# A nanobody against a RelE/ParE family toxin

A serine sits midway along a helix of the target, a type II toxin-antitoxin system RelE/ParE family toxin from Verrucomicrobiota. The starting nanobody lays its CDR1 loop across this serine, meeting it with both backbone and side chains.

Target sequence: MIRVLLSERIKKTAGKLPPDVREKASQAIADVGPAFGDPHQHRGLGLRKLARRSYEVRVHLQWRVVFIYDGKTLIAYDVMNHDEVLLWLRGQRK

Starting nanobody: QVQLVESGGGLVQAGGSLRLSCAASGIFFVLATMAWYRQDPGKQRALVARINIDGSTNYDDSVKGRFTISRDNAKNTVHLQMNSLKPEDTAVYYCNARDSSTGKDYWGQGTQVTVSS

Predicted complex (target, then binder):
Amino acid sequence: MIRVLLSERIKKTAGKLPPDVREKASQAIADVGPAFGDPHQHRGLGLRKLARRSYEVRVHLQWRVVFIYDGKTLIAYDVMNHDEVLLWLRGQRK
Amino acid sequence: QVQLVESGGGLVQAGGSLRLSCAASGIFFVLATMAWYRQDPGKQRALVARINIDGSTNYDDSVKGRFTISRDNAKNTVHLQMNSLKPEDTAVYYCNARDSSTGKDYWGQGTQVTVSS
């Protein structure tokens, strides 16, 4: 099971989310550690690779939990909507 | 909305064991500090055990070595294993969740623990 850490950024976002999004985001974070690296479990969880070191789990119609993988540890970075993910990925490629 | 539901309390003889459970819903559980408090009649709630988001724990001195707090983030539960129970452990035990992002506390309804001599 991979170690999953929580960013300071997601801690700030969490308080602003609707309760059902909060609960689903929390569940996604709890589930990703055991599932990471297993293609069957990735599919069941809806874990998708966005870029070389970036992944997402869709937790609501418009919301995603975004993760960064540093080669050892998976960091739950933030909860974003679709447009925010696209903008964030642009910044990552610079 | 936010709901914390305790279970596992009851009557037990001194020297016995109980396992308290708390199920949480409506919160960002992996970002919550979870704790058990106790309340004696006419007194304010007092911390018994706390488990932080990183898994580190704190215990009241009176329960160290006898009680163990644990959390299961996949099931949104926190537990208190209570061993070597004494009559002095008799109290209502409350589950608490502290949302780290807002500082808000949430409380369960409480579960009675009674330890007979």
């Amino acid at each position: 099971m991979i170690r999953v850490l929580l960013s300071e950024r997601i801690k700030k976002t969490a308080g602003k989310l609707p309760p059902d999004v909060r609960e689903k985001a929390s569940q996604a974070i709890a589930d990703v550690g055991p599932a990471f690296g297993d293609p069957h479990q990735h599919r069941g969880l809806g874990l998708r690779k966005l870029a070389r070191r970036s992944y997402e789990v869709r937790v609501h119609l418009q919301w995603r939990v975004v993760f960064i993988y540093d080669g050892k540890t998976l960091i739950a970075y933030d909860v974003m909507n679709h447009d925010e993910v696209l903008l964030w990925l642009r910044g990552q490629r610079k | 909305q936010v709901q914390l539901v305790e279970s596992g309390g009851g009557l037990v003889q001194a020297g016995g064991s109980l396992r308290l459970s708390c199920a949480a819903s409506g919160i960002f559980f992996v970002l919550a500090t979870m704790a058990w408090y106790r309340q004696d009649p006419g007194k304010q709630r007092a911390l018994v055990a706390r488990i932080n988001i990183d898994g580190s724990t704190n215990y009241d001195d009176s329960v160290k070595g006898r009680f163990t707090i644990s959390r299961d983030n996949a099931k949104n539960t926190v537990h208190l294993q209570m061993n070597s129970l004494k009559p002095e452990d008799t109290a209502v035990y409350y589950c608490n969740a502290r949302d780290s992002s807002t500082g808000k506390d949430y409380w369960g309804q409480g579960t009675q623990v009674t330890v007979s001599s």

Numbering runs sequentially along each chain, without an antibody scheme. All structures and binding effects here come from computation rather than measurement.

The serine is the target's Ser26, and it hydrogen-bonds to the backbone of the binder's Phe29 and Val30. Beside them, the binder's Phe28 lies against a largely nonpolar patch between helices, while CDR3 reaches the target's Ala14 and Gly15. Each round mutates the current lead, initially this starting design, and is compared with it.

## Round 1: I27R and F28Y

Both mutations are in CDR1. Ile27 only grazes the target's Arg22, Glu23 and Ser26, whereas Phe28 rests against its Ile10, Ala14, Leu17, Arg22, Ala25, Ser26 and Ile29. Predicted binding is far weaker, and no reliable pose emerges. A hydroxyl in a nonpolar patch or an arginine near the target's Arg22 could be responsible.

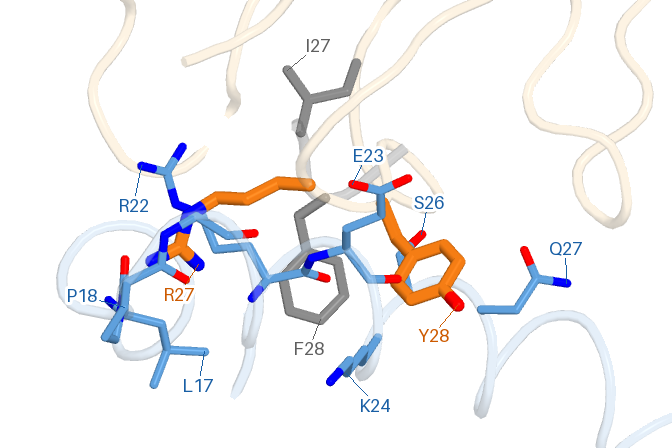
I27R and F28Y overlaid on the earlier pose near the target's Arg22, Glu23 and Ser26, with old side chains gray, new ones orange and target residues blue. Throughout, dashed lines are the polar contacts of just the one model drawn; the description keeps to bonds found in a majority of the models.

## Round 2: F28W and V30I

These mutations enlarge Phe28, in that same patch, and Val30, which touches the target's Leu6, Ser26 and Ile29. The variant ranks far lower and cannot be placed with confidence. Both side chains stay hydrophobic, so crowding is a plausible cause, though either could be to blame.

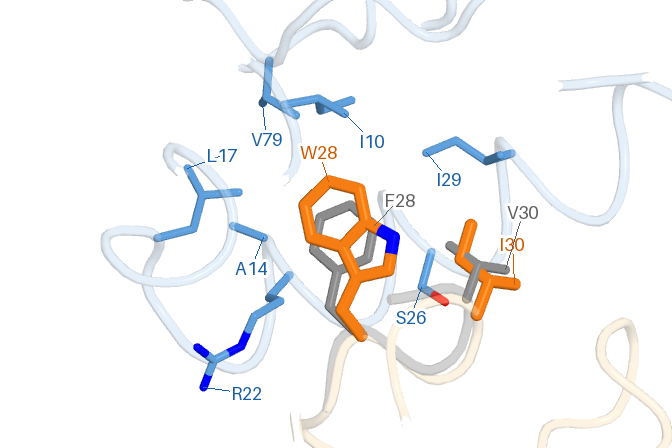
F28W and V30I with the target's Ile10, Ala14, Ser26 and Ile29.

## Round 3: G26R

Gly26 in CDR1 contributes a backbone hydrogen bond to the target's Glu23. Arginine here is predicted to strengthen binding, and the variant becomes the current lead. Arg26 keeps the bond and adds contact with the target's Pro19. Its positive charge may also suit the acidic Asp20 and Glu23 nearby, although no salt bridge appears.

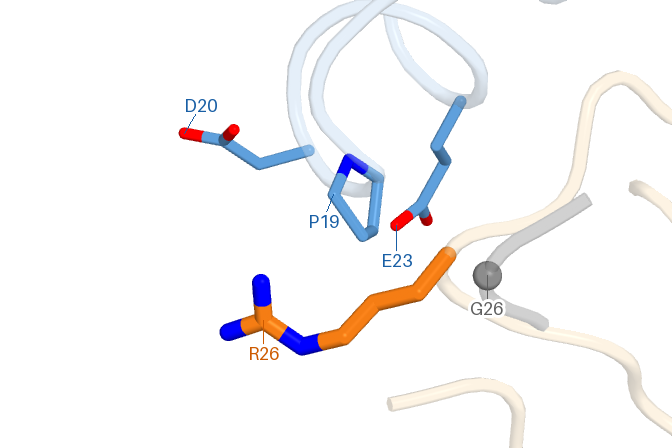
G26R beside the target's Pro19, Asp20 and Glu23.

## Round 4: L31F and T102D

Leu31 in CDR1 leans on the target's Leu6 and Lys11, and Thr102 in CDR3 on its Gly15. The double mutant scores far below the current lead, with no dependable binding geometry. The rigid ring may fit poorly, or the new carboxylate may lack a partner; this round cannot separate the two.

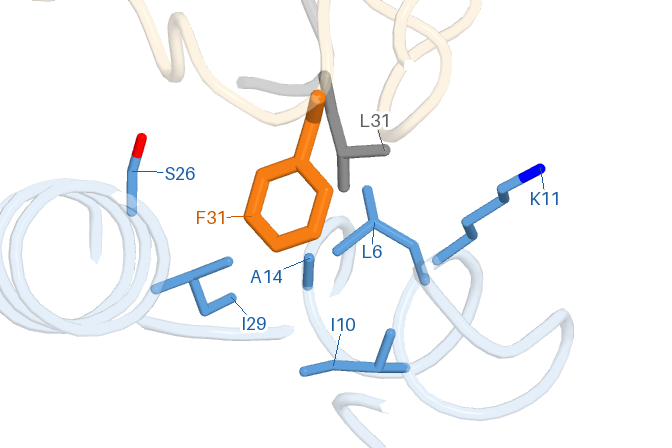
L31F near the target's Leu6, Ile10 and Lys11.

## Round 5: R26G and I53P

R26G removes the arginine that touches the target's Pro19 and bonds through its backbone to Glu23. I53P replaces a CDR2 residue with no lasting target contact. The pair outperforms the current lead in silico, and both mutations are carried forward.

The backbone of Gly26 now bonds to the target's Arg22 as well as Glu23. Binder Phe28 trades the target's Ile10 for Leu6, framework Asn76 reaches Gln27 and Thr102 reaches Arg22, while Val30 loses Leu6 and Ile29. Only Pro53 distinguishes this design from the start, so it accounts for the gain over that design. It stays off the target and may act by restraining the loops.

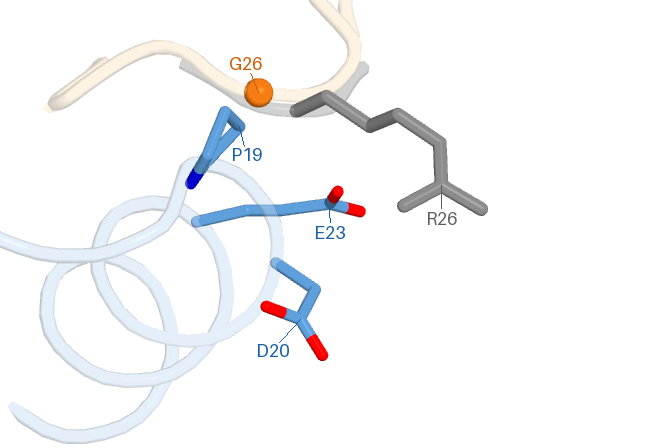
R26G beside the target's Pro19, Asp20 and Glu23.

## Round 6: G26W

Tryptophan replaces the binder's Gly26, whose backbone bonds to the target's Arg22 and Glu23. This is predicted to weaken binding greatly, and the pose becomes uncertain. A bulky, rigid ring may be hard to accommodate at this polar edge of the site.

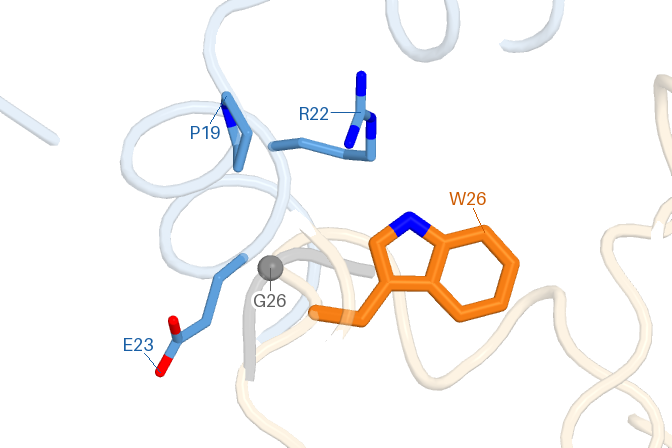
G26W overlaid on the earlier pose, with the target's Pro19, Arg22 and Glu23.

## Round 7: S101F

Ser101 in CDR3 sits against the target's Ala14. With phenylalanine there, the design ranks far lower. The ring contacts the target's Lys11 and Lys12 instead, and binder Thr102 loses Arg22. A large side chain probably keeps the loop from settling close to the helix.

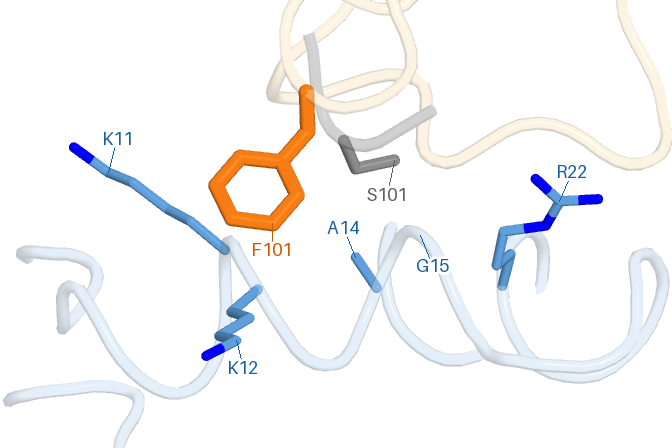
S101F with the target's Lys11, Lys12 and Ala14.

## Round 8: T102I

The binder's Thr102 touches the target's Arg22, and isoleucine keeps its branched shape without the hydroxyl. Predicted binding is weaker. Ile102 lies against the target's Gly15 instead, and this spot may prefer a smaller, partly polar side chain.

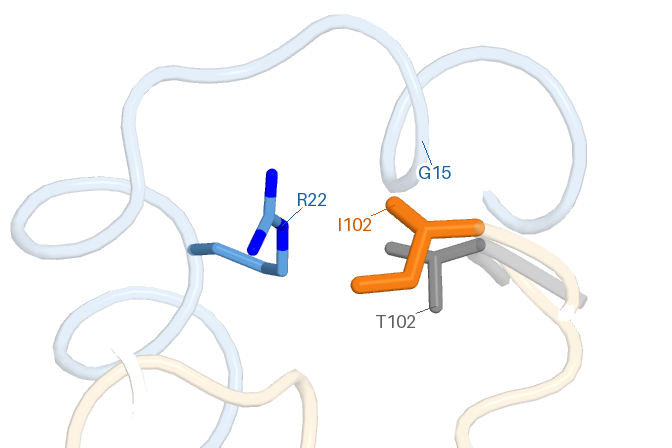
T102I with the target's Gly15 and Arg22.

## Round 9: S101L

Leucine now takes the place of the binder's Ser101, next to the target's Ala14. The variant underperforms by a wide margin in silico. Leu101 moves to the target's Lys11, and binder Thr102 again loses Arg22. The resemblance to S101F suggests that hydrophobic bulk is unwelcome here, aromatic or not.

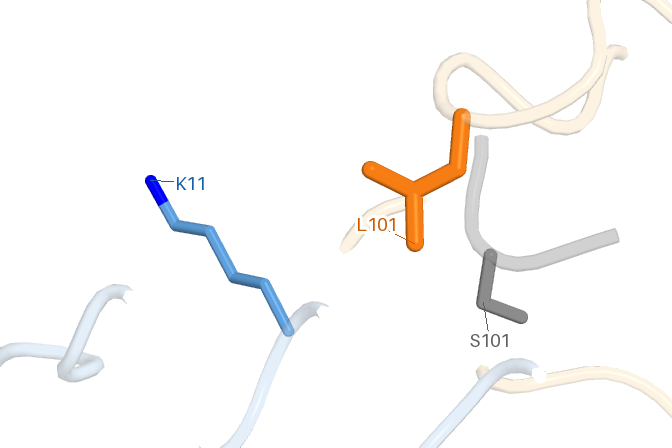
S101L near the target's Lys11, with the old binder laid onto the new pose.

## Round 10: F28Y

This mutation adds a hydroxyl to the binder's Phe28, which now contacts the target's Leu6, Ala14, Arg22, Ala25, Ser26 and Ile29. The design scores far below the current lead and has no trustworthy pose. Burying a hydroxyl costs its hydrogen bonds to water, and this patch probably offers neither room nor a replacement partner. F28Y alone could therefore explain round 1.

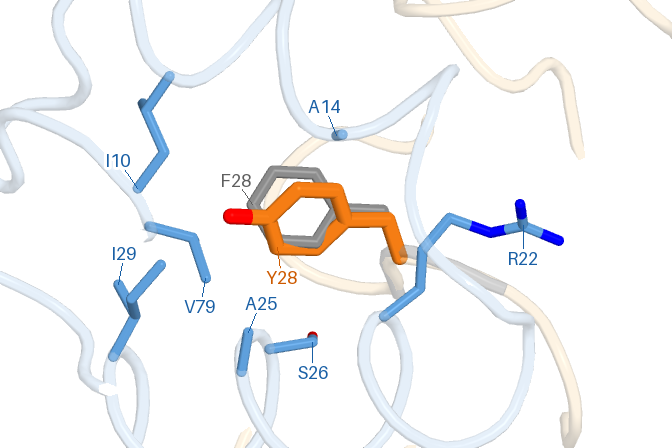
F28Y among the target's Ala14, Ala25, Ser26 and Ile29.

## Round 11: D99N

Asp99 in CDR3 only brushes the target's Arg22, and asparagine removes its charge at similar size. The mutation is predicted to weaken binding. Asn99 skims the target's Gly15. Binder Phe28 exchanges Leu6 for Ile10 and Leu17 and Val30 regains Ile29, but Asn76 loses Gln27 and Ser101 loses Ala14. Attraction to the target's Arg22 may have helped position CDR3 even without close contact.

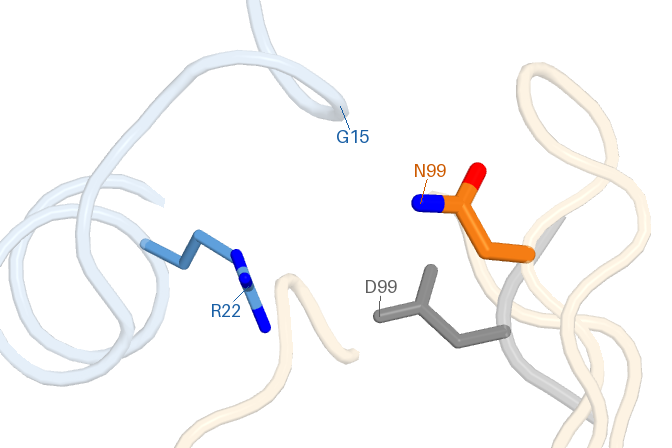
D99N with the target's Gly15 and Arg22.

## Round 12: G26V

Valine puts a branched side chain on the binder's Gly26, where the backbone bonds to the target's Arg22 and Glu23. It ranks far lower, with no convincing placement. Branching next to the backbone restricts its angles, which may disturb the loop's shape.

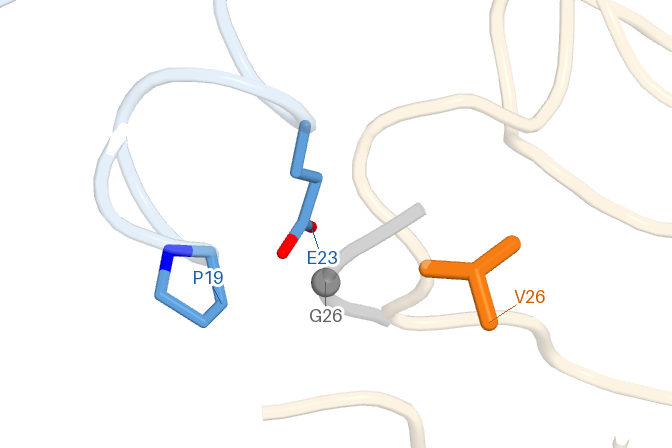
G26V overlaid on the earlier pose, with the target's Pro19 and Glu23.

## Round 13: G26D

Aspartate brings a negative charge to the same glycine, backbone partner of the target's Arg22 and Glu23. Predicted binding is weaker. Asp26 touches the target's Pro19 and keeps the bond to Glu23, but loses the one to Arg22, and other contacts drift back toward the starting pattern. Its carboxylate lies close to that of Glu23, so repulsion is a likely cost, consistent with arginine's earlier advantage.

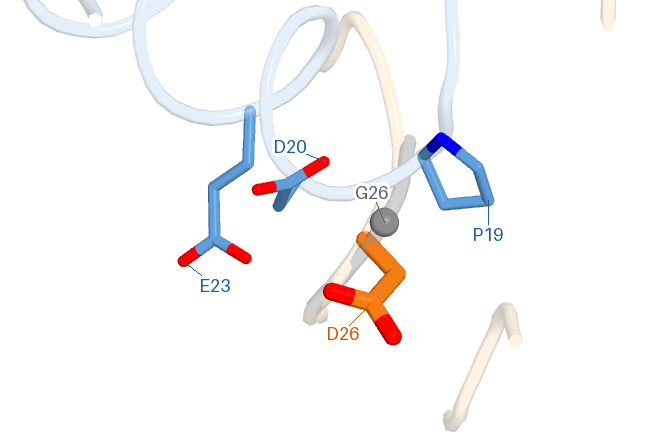
G26D beside the target's Pro19, Asp20 and Glu23.

## Round 14: A32T and P53S

Neither Ala32 in CDR1 nor Pro53 in CDR2 is in steady contact with the target. The double mutant scores below the current lead. The new residues also stay clear, yet the binder's Phe28, Asn76 and Thr102 lose the contacts they gained in round 5, while Val30 recovers the target's Ile29. This fits a shaping role for proline, though A32T may contribute.

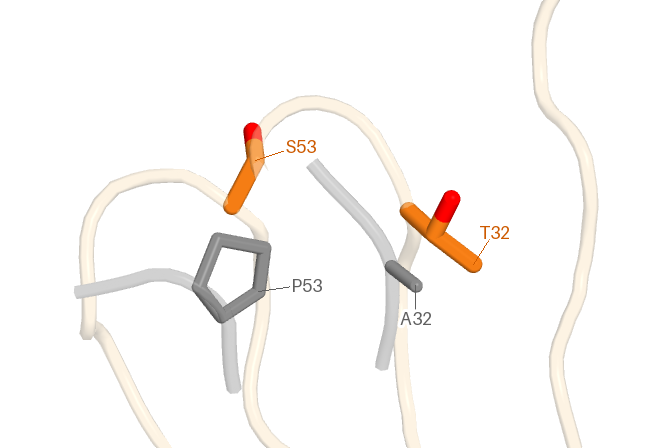
A32T and P53S, with no target residue close enough to draw.

## Round 15: D99V

Valine replaces the binder's Asp99, at the fringe of the target's Arg22. The variant underperforms in silico. The nanobody adopts a different pose, with Val99 touching the target's Gln27 and bonding through its backbone to Ser26. As with D99N, losing the charge may loosen the original arrangement.

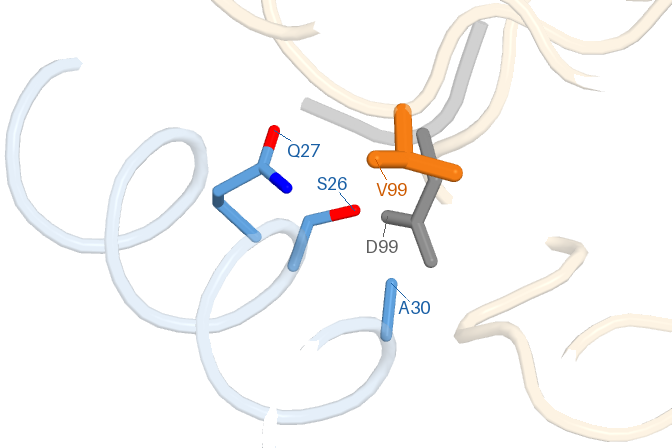
D99V near the target's Ser26, Gln27 and Ala30, with the old binder laid onto the new pose.

## Round 16: G26A

Alanine adds just a methyl group to the binder's Gly26, whose backbone meets the target's Arg22 and Glu23. Predicted binding is far weaker, and no pose is well supported. Glycine's backbone freedom may matter here, but it cannot be the whole explanation, since arginine and aspartate both kept a pose.

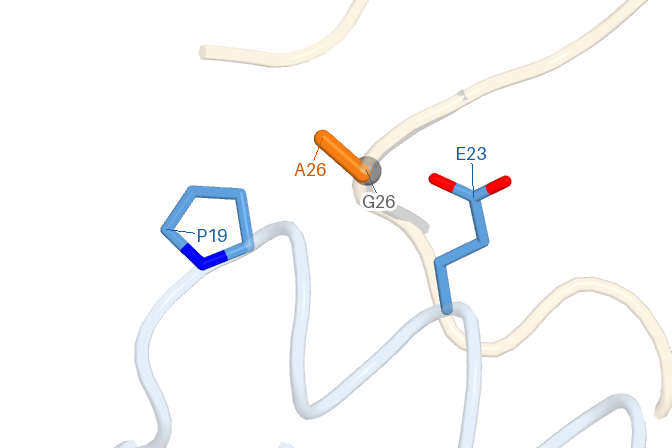
G26A overlaid on the earlier pose, with the target's Pro19 and Glu23.

## Round 17: G26L

Leucine offers a longer hydrocarbon side chain in place of Gly26, again at the backbone link to the target's Arg22 and Glu23. It ranks far lower and leaves the pose unresolved. Every hydrophobic replacement so far behaves this way, suggesting that polarity matters more than size at this edge.

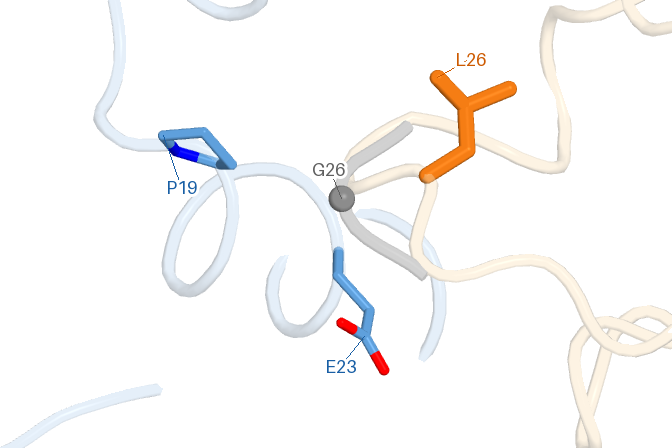
G26L overlaid on the earlier pose, with the target's Pro19 and Glu23.

## Round 18: S100G

Ser100 in CDR3 makes no persistent contact with the target. Glycine here is predicted to strengthen binding, and this variant takes over as the current lead. Gly100 also stays off the target. Binder Val30 regains the target's Ile29, Thr102 shifts from Arg22 to Gly15, and Phe28 loses Leu6. These exchanges do not clearly explain the gain, but a more flexible CDR3 may settle with less strain.

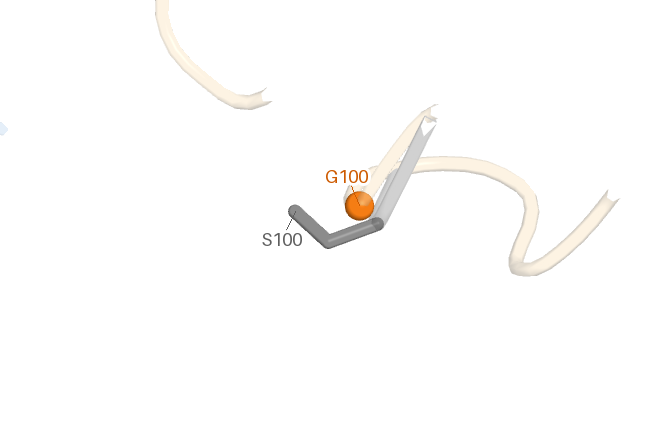
S100G, with no target residue near enough to be shown.

## Round 19: V30G

The binder's Val30 rests on the target's Ser26 and Ile29 and bonds to Ser26 through its backbone. The glycine variant scores far below the current lead, without a credible pose. Removing the side chain probably sacrifices nonpolar packing and loosens the backbone that forms the bond.

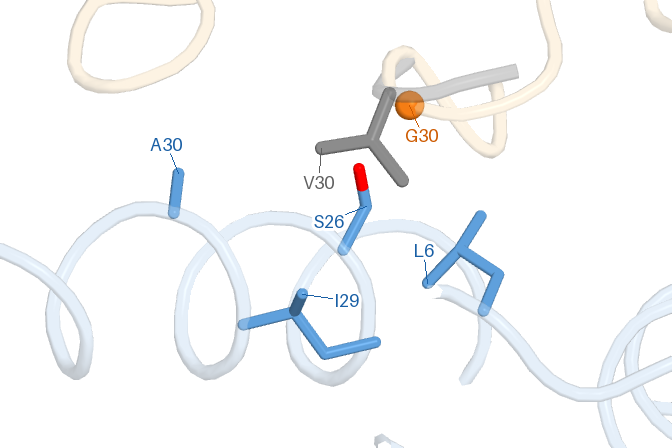
V30G with the target's Leu6, Ser26, Ile29 and Ala30.

## The final design

The best design overall comes from round 18 and carries I53P and S100G. It ranks far higher than the start and has a confidently predicted interface, although neither changed residue steadily touches the target.

Final nanobody: QVQLVESGGGLVQAGGSLRLSCAASGIFFVLATMAWYRQDPGKQRALVARINPDGSTNYDDSVKGRFTISRDNAKNTVHLQMNSLKPEDTAVYYCNARDGSTGKDYWGQGTQVTVSS

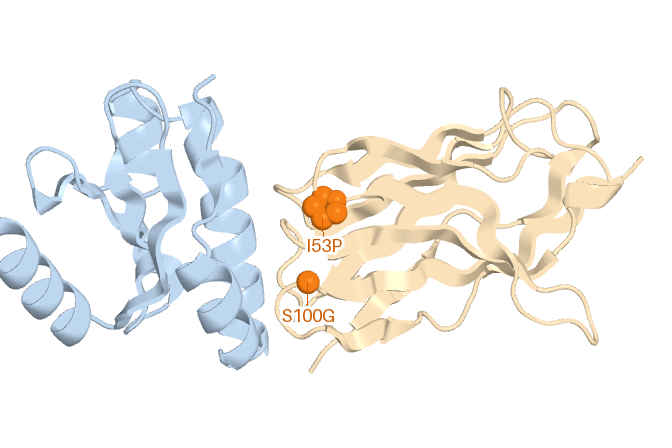
The final complex, with the target pale blue, the binder pale orange and side chains that differ from the start as orange spheres.

## What this target wants from a binder

The predictions favor an interface carried by CDR1. Binder Phe28 supplies a plain aromatic ring against the target's Ala14, Arg22, Ala25, Ser26 and Ile29. The backbone of binder Phe29 and Val30 bonds to Ser26, while Val30 and Leu31 provide aliphatic packing against Ile29, Leu6 and Lys11. Tyrosine at binder position 28 and glycine at 30 are best avoided. Larger residues at 28, 30 and 31 are also suspect, though F28W, V30I and L31F were tested only in pairs.

At binder position 26, the predictions favor glycine, bonding to the target's Arg22 and Glu23, over hydrophobic or acidic residues. Arginine ranks higher than glycine alongside Ile53 but is untested with Pro53.

In CDR3, they favor an acidic Asp99 near the target's Arg22 and the small, polar Ser101 and Thr102 against its Ala14 and Gly15, without added hydrophobic bulk. Behind the interface, they favor the binder's Pro53 and Gly100, which probably help the loops present these contacts.